# Shaping a nanobody against an excisionase

The target, an excisionase from Actinomycetota or possibly one domain of it: MADRFSNKLLTVSEVADILRVSNMTVYRLIKAGQIPAIRVGKNYRIKEIDVNDYLSQGFQRKEEE

The starting binder, a 118-residue nanobody: QVQLQESGGGLVQPGGSLRLSCAASGFTVSSYYMSWVRQAPGEGREWVSSIIGRRGYIYYADSVKGRFTIARDNVKNTLYLLMDSLKSDDTAVYYCARYDVNLQPISWGQGTQVTVSS

Computed backbone of the complex, before any changes:
Amino acid sequence: MADRFSNKLLTVSEVADILRVSNMTVYRLIKAGQIPAIRVGKNYRIKEIDVNDYLSQGFQRKEEE
Amino acid sequence: QVQLQESGGGLVQPGGSLRLSCAASGFTVSSYYMSWVRQAPGEGREWVSSIIGRRGYIYYADSVKGRFTIARDNVKNTLYLLMDSLKSDDTAVYYCARYDVNLQPISWGQGTQVTVSS
Repeated sequence: MADRFSNKLLTVSEVADILRVSNMTVYRLIKAGQIPAIRVGKNYRIKEIDVNDYLSQGFQRKEEE
Repeated sequence: QVQLQESGGGLVQPGGSLRLSCAASGFTVSSYYMSWVRQAPGEGREWVSSIIGRRGYIYYADSVKGRFTIARDNVKNTLYLLMDSLKSDDTAVYYCARYDVNLQPISWGQGTQVTVSS
């Protein structure tokens, strides 16, 4: 169920699939500080809860205008 | 000519149910983030629910969680909002909205009125 947050760690490619963007776009979001990520060597791992927070905040923030 | 057309609104008693539909044309609903947003009289717009991605990841506002269900029919290119256990606070115009991947609303329907009253 997509309505439950988890501690699952995702790869950049998995986040890109969720968001329907390129891997490059995910890297840009991480570098811009919009999605937290954990570095493991040269690779990133992203908590599923942090992806969910990014989306929820984005939807809520735009609708207050 | 992107168009979003909502339907299915109406007058319903508290505790009742409604299904809203949003027929989309000019784009594919599965290619965008799709949302329901509502506006009560004299209020700002309030985000209700979104469905995103090819696999259909779903998000709800706390105020509707457990009562509303968003769904997407890719064959009919249509978005749905199934509303159960309706309360007077749910009275609003409900809009279907298309968002881009930057979480910007880029298309809106004209809205459908939902009125919950005894």

The site on the target was mostly helical, taking in Asp17 to Leu19, Thr25 and several residues from Glu48 to Gln60, along with loop residues such as Arg20 and Val21. Numbering is sequential along each chain and follows no antibody scheme.

All structures and outcomes were computed, and none had experimental support. Each round compared one swap with the incumbent, the best design so far. The first incumbent was the starting nanobody, which could not be placed reliably on the target.

## CDR3 and CDR2 against the helices

Round 1 made Asn102Trp in CDR3, and predicted affinity increased over the start. The binder now took a defined position, with Trp102 resting against target Thr25. An indole offers much more nonpolar surface than a small amide, which may have helped anchor the loop. The swap was kept.

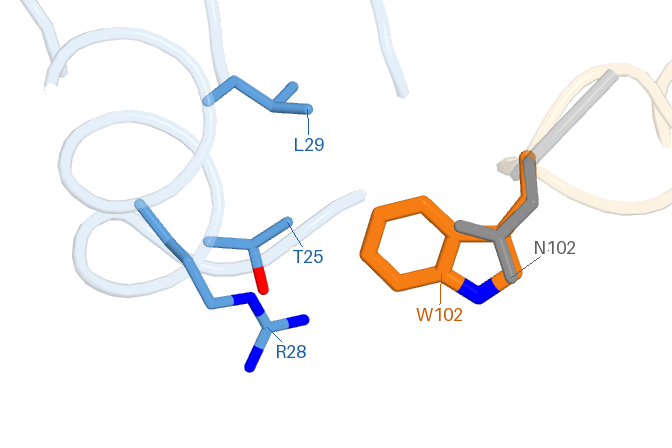
Asn102Trp, with the old side chain in gray, the new one in orange, and target Thr25, Arg28 and Leu29 in blue. Dashes in these pictures mark polar contacts in a single prediction; only those that persist from model to model count as bonds in the text.

Adding Tyr99Gly in round 2 was predicted to make binding far weaker. This CDR3 tyrosine had leaned on target Phe59, and without it no dependable complex emerged. Glycine removed the ring and probably made the loop more flexible too.

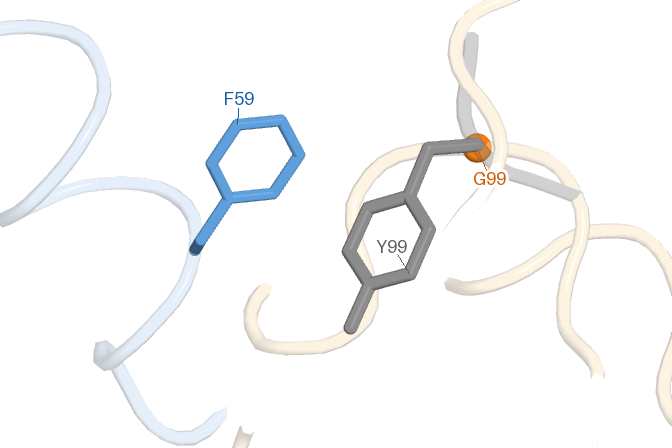
Tyr99Gly laid onto the incumbent's pose, with target Phe59.

With Tyr57Trp in round 3, the binder's modelled hold loosened sharply. In CDR2, Tyr57 had hydrogen-bonded to target Asp17 and touched target Ile18. Tryptophan is bulkier and lacks the hydroxyl, and either difference could explain why the binder's placement became uncertain.

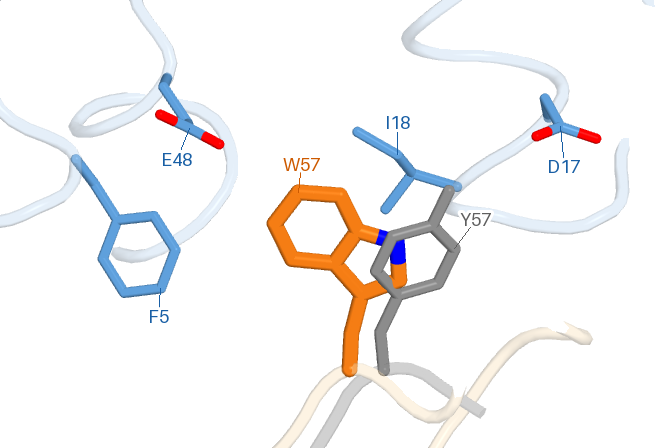
Tyr57Trp with target Phe5, Asp17, Ile18 and Glu48.

## The target patch from Tyr54 to Phe59

Round 4 made Leu103Phe in CDR3, and computed affinity rose above the incumbent's. Both side chains lay against target Tyr54, Leu55, Gly58 and Phe59, but the flat ring plausibly covered them better, since glycine leaves room on a helix surface. Elsewhere, binder Ser31 gained a backbone hydrogen bond to target Arg20, while binder Arg55 lost its salt bridge to target Asp17. Phe103 joined Trp102 in the incumbent.

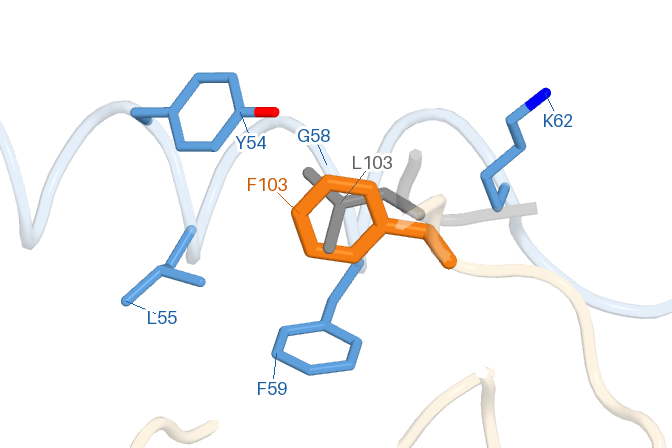
Leu103Phe with target Tyr54, Leu55, Gly58, Phe59 and Lys62.

Introducing Phe103Asp in round 5 was expected to weaken binding greatly. The ring's contacts with that patch gave way to an unresolved interface. A short, charged side chain is costly to bury and probably could not replace the hydrophobic cover.

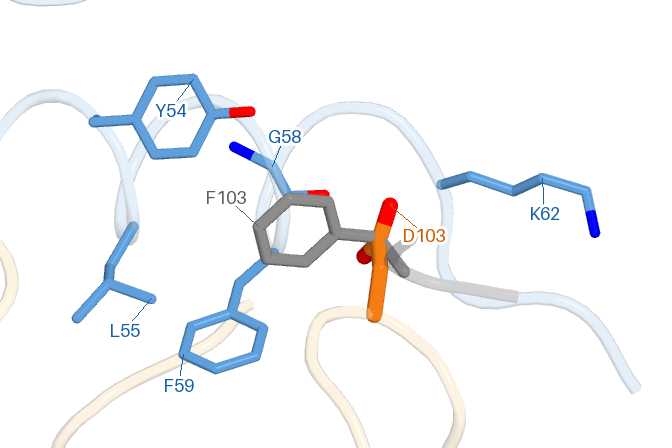
Phe103Asp with target Tyr54, Leu55, Gly58, Phe59 and Lys62.

## Around target Arg20 and Phe59

With Ser31Asp in round 6, the predicted hold was essentially unchanged. This CDR1 position kept its backbone hydrogen bond to target Arg20 and added a salt bridge to it. The cost of stripping water from both charges may have offset their attraction. Ser31 stayed.

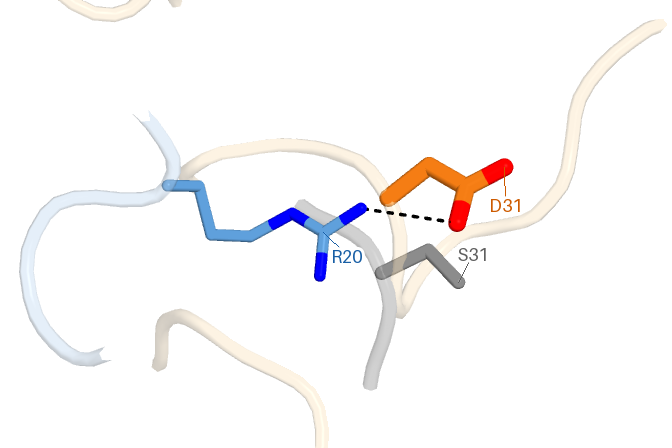
Ser31Asp with target Arg20.

Round 7 repeated Tyr99Gly, now alongside Phe103, and predicted affinity fell far below the incumbent's. Removing the ring from target Phe59 again left the binder without a clear position. Binder Phe103 touched the same residue but apparently could not compensate.

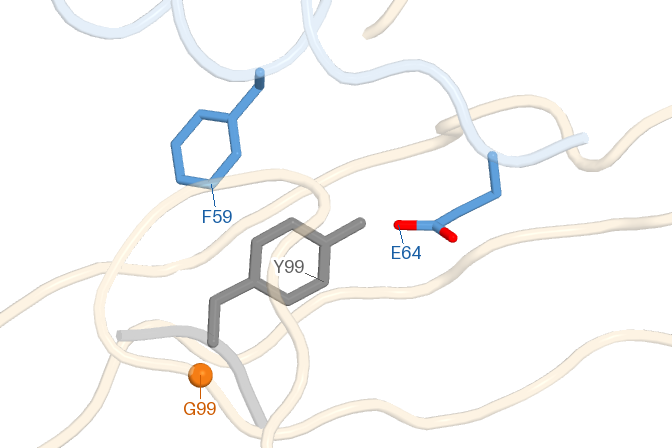
Tyr99Gly laid onto the incumbent's pose, with target Phe59 and Glu64.

Adding Tyr33Ala in round 8 made computed binding much weaker. In CDR1, Tyr33 had done two jobs, hydrogen-bonding to the backbone of target Leu19 and nestling against target Leu19, Leu55 and Phe59. A methyl group presumably did neither, and no convincing complex remained.

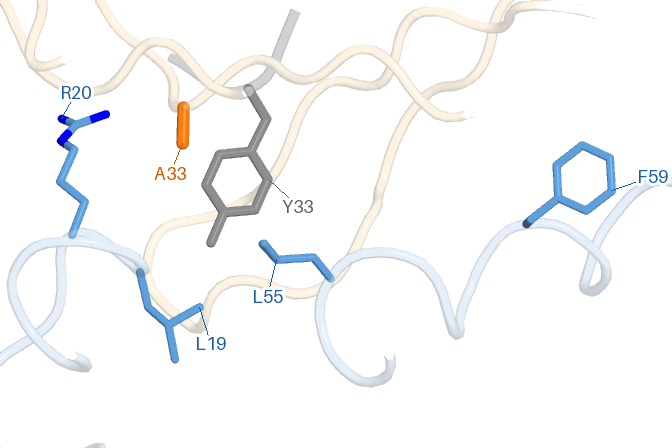
Tyr33Ala with target Leu19, Arg20, Leu55 and Phe59.

## The flank of CDR3 and the neighbours of target Phe59

With Pro105Lys in round 9, the modelled grip slackened severely. Binder Pro105 had made no lasting contact with the target, so contacts did not explain why the variant failed to settle. Proline restricts the backbone and may have helped shape CDR3.

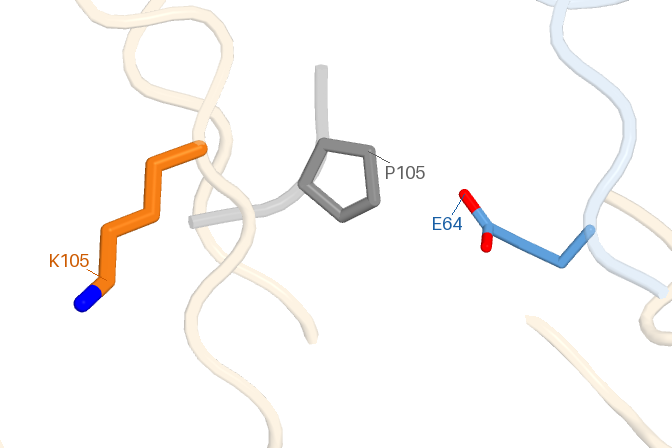
Pro105Lys laid onto the incumbent's pose, with target Glu64.

Round 10 put Ile52Phe into CDR2, and expected affinity dropped steeply. Ile52 had sat against target Leu55 and Phe59, whereas the variant could not be positioned with confidence. Phenylalanine is also hydrophobic, so its size or shape was the likelier problem.

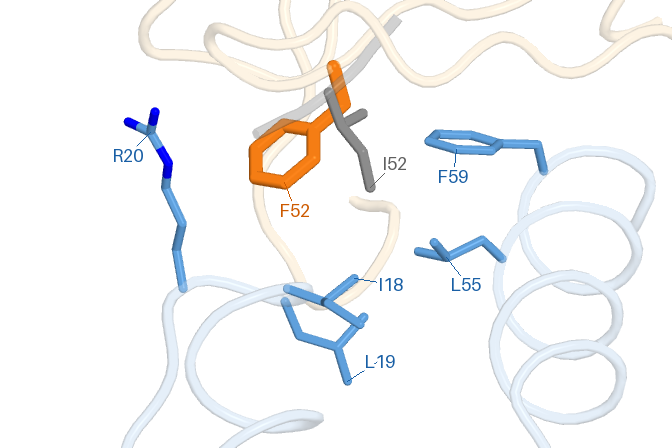
Ile52Phe with target Ile18, Leu19, Arg20, Leu55 and Phe59.

Introducing Tyr99Lys in round 11 was predicted to leave binding far weaker. A flexible, charged chain replaced the ring beside target Phe59, and the complex became ill defined. Lysine can pair with aromatic rings, but there was no sign of that here.

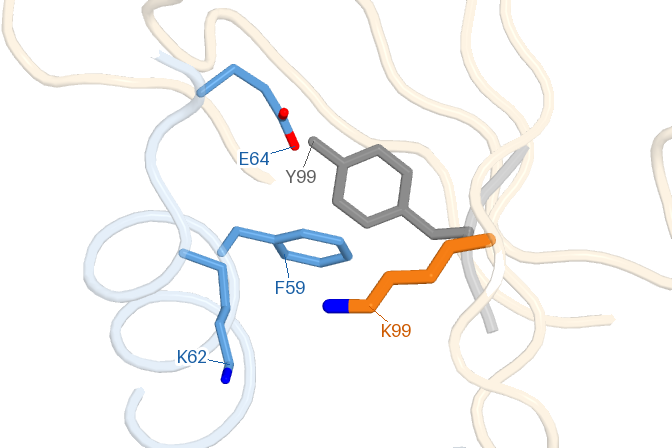
Tyr99Lys laid onto the incumbent's pose, with target Phe59, Lys62 and Glu64.

With Tyr99Met in round 12, the computed hold loosened drastically. Even a sizeable nonpolar replacement gave no reliable fit against target Phe59. Taken with glycine and lysine, this suggested that binder position 99 depended on tyrosine's rigid, flat shape.

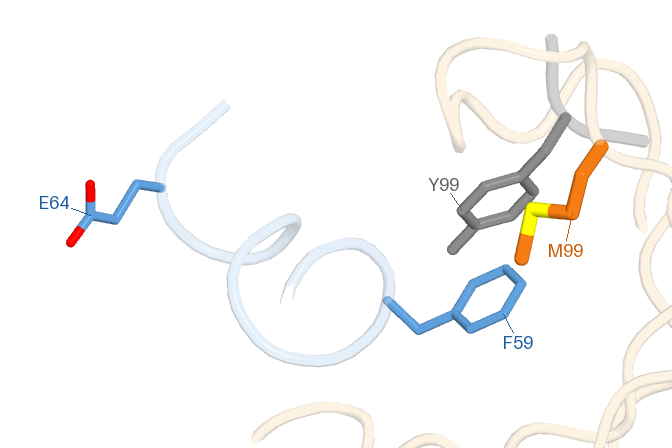
Tyr99Met with target Phe59 and Glu64.

Round 13 made Pro105Asp in CDR3, and predicted affinity sank far below the incumbent's. There was no steady contact to lose, yet the binding arrangement again became uncertain. Opposite charges had now fared alike, pointing to the loss of proline as the likely cause.

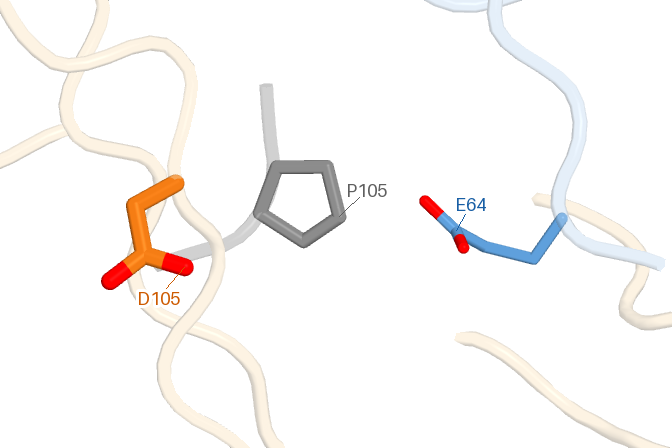
Pro105Asp laid onto the incumbent's pose, with target Glu64.

Adding Ile52Leu in round 14 was expected to make binding tighter. Leucine met the same target residues, Leu55 and Phe59, so its partners alone did not explain the gain. It has isoleucine's volume but branches one carbon farther out, which perhaps improved the fit without phenylalanine's bulk. Leu52 was carried forward.

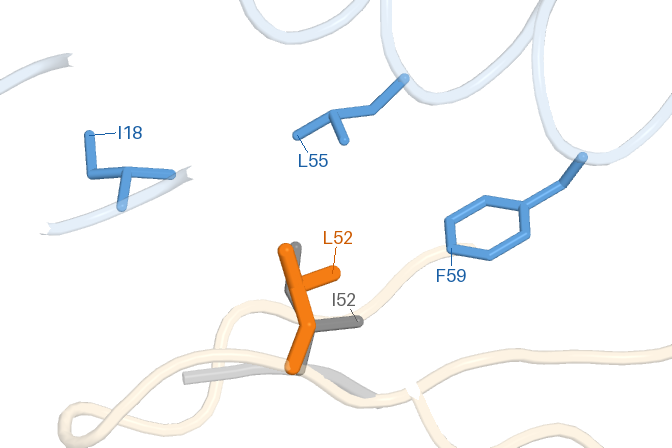
Ile52Leu with target Ile18, Leu55 and Phe59.

## CDR1 beside target Leu19 and Arg20

With Ser31Asp in round 15, now alongside Leu52, the predicted hold loosened. Binder Ser31 only grazed target Arg20 in this incumbent, while Asp31 formed both a backbone hydrogen bond and a salt bridge with it. The added contacts did not account for the decline, though the cost of shedding water may again have counted against them. Serine was retained.

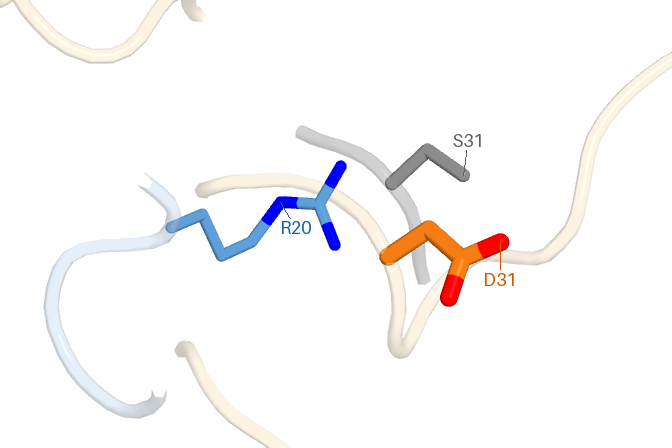
Ser31Asp with target Arg20.

Round 16 made Tyr33Ile, and modelled affinity decreased greatly relative to the incumbent. Isoleucine could not supply tyrosine's hydrogen bond to the target Leu19 backbone, and probably could not span target Leu19, Leu55 and Phe59. As with alanine, the binder found no clear position, suggesting that hydrophobicity alone was insufficient.

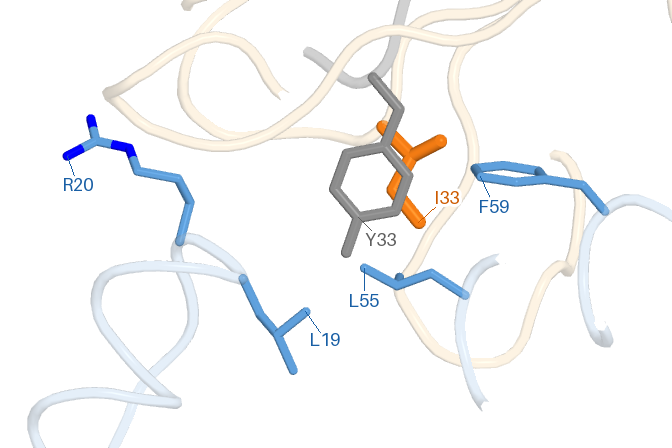
Tyr33Ile with target Leu19, Arg20, Leu55 and Phe59.

## The whole interface

The best design carried Asn102Trp, Leu103Phe and Ile52Leu. It was predicted to bind far better than the start, with moderate confidence in its interface.

Its sequence: QVQLQESGGGLVQPGGSLRLSCAASGFTVSSYYMSWVRQAPGEGREWVSSILGRRGYIYYADSVKGRFTIARDNVKNTLYLLMDSLKSDDTAVYYCARYDVWFQPISWGQGTQVTVSS

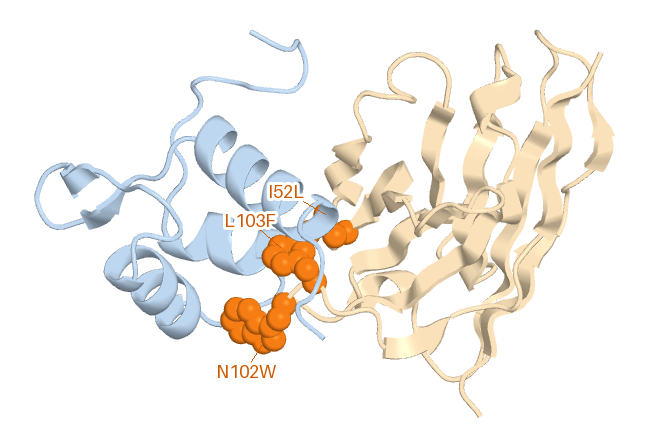
The final complex, with the target in pale blue, the binder in pale orange and the side chains of Leu52, Trp102 and Phe103 as orange spheres.

The predictions favored a largely aromatic, nonpolar cluster around target Leu55 and Phe59. Binder Tyr33, Leu52, Tyr59 and Phe103 touched both, while Trp47, Ser50 and Tyr99 also met the target phenylalanine. Binder Val101 extended the interface to target Arg20 and Val21, Trp102 to target Thr25, and Tyr57 to target Ile18.

Polar links joined binder Tyr33 to the target Leu19 backbone, binder Tyr59 to target Asn52, and binder Arg54 to target Asp17. Binder Arg55 lay near target Lys8, a possible repulsion that no swap tested.

Among the binder positions varied, the predictions favored large aromatics at 102 and 103, leucine at 52, tyrosine at 33, 57 and 99, and proline at 105. They argued against larger side chains at 52 or 57, losing the ring at 33 or 99, aspartate at 103, and either charge at 105. They also gave no reason to replace Ser31 with aspartate, whose salt bridge to target Arg20 brought no predicted gain in either setting.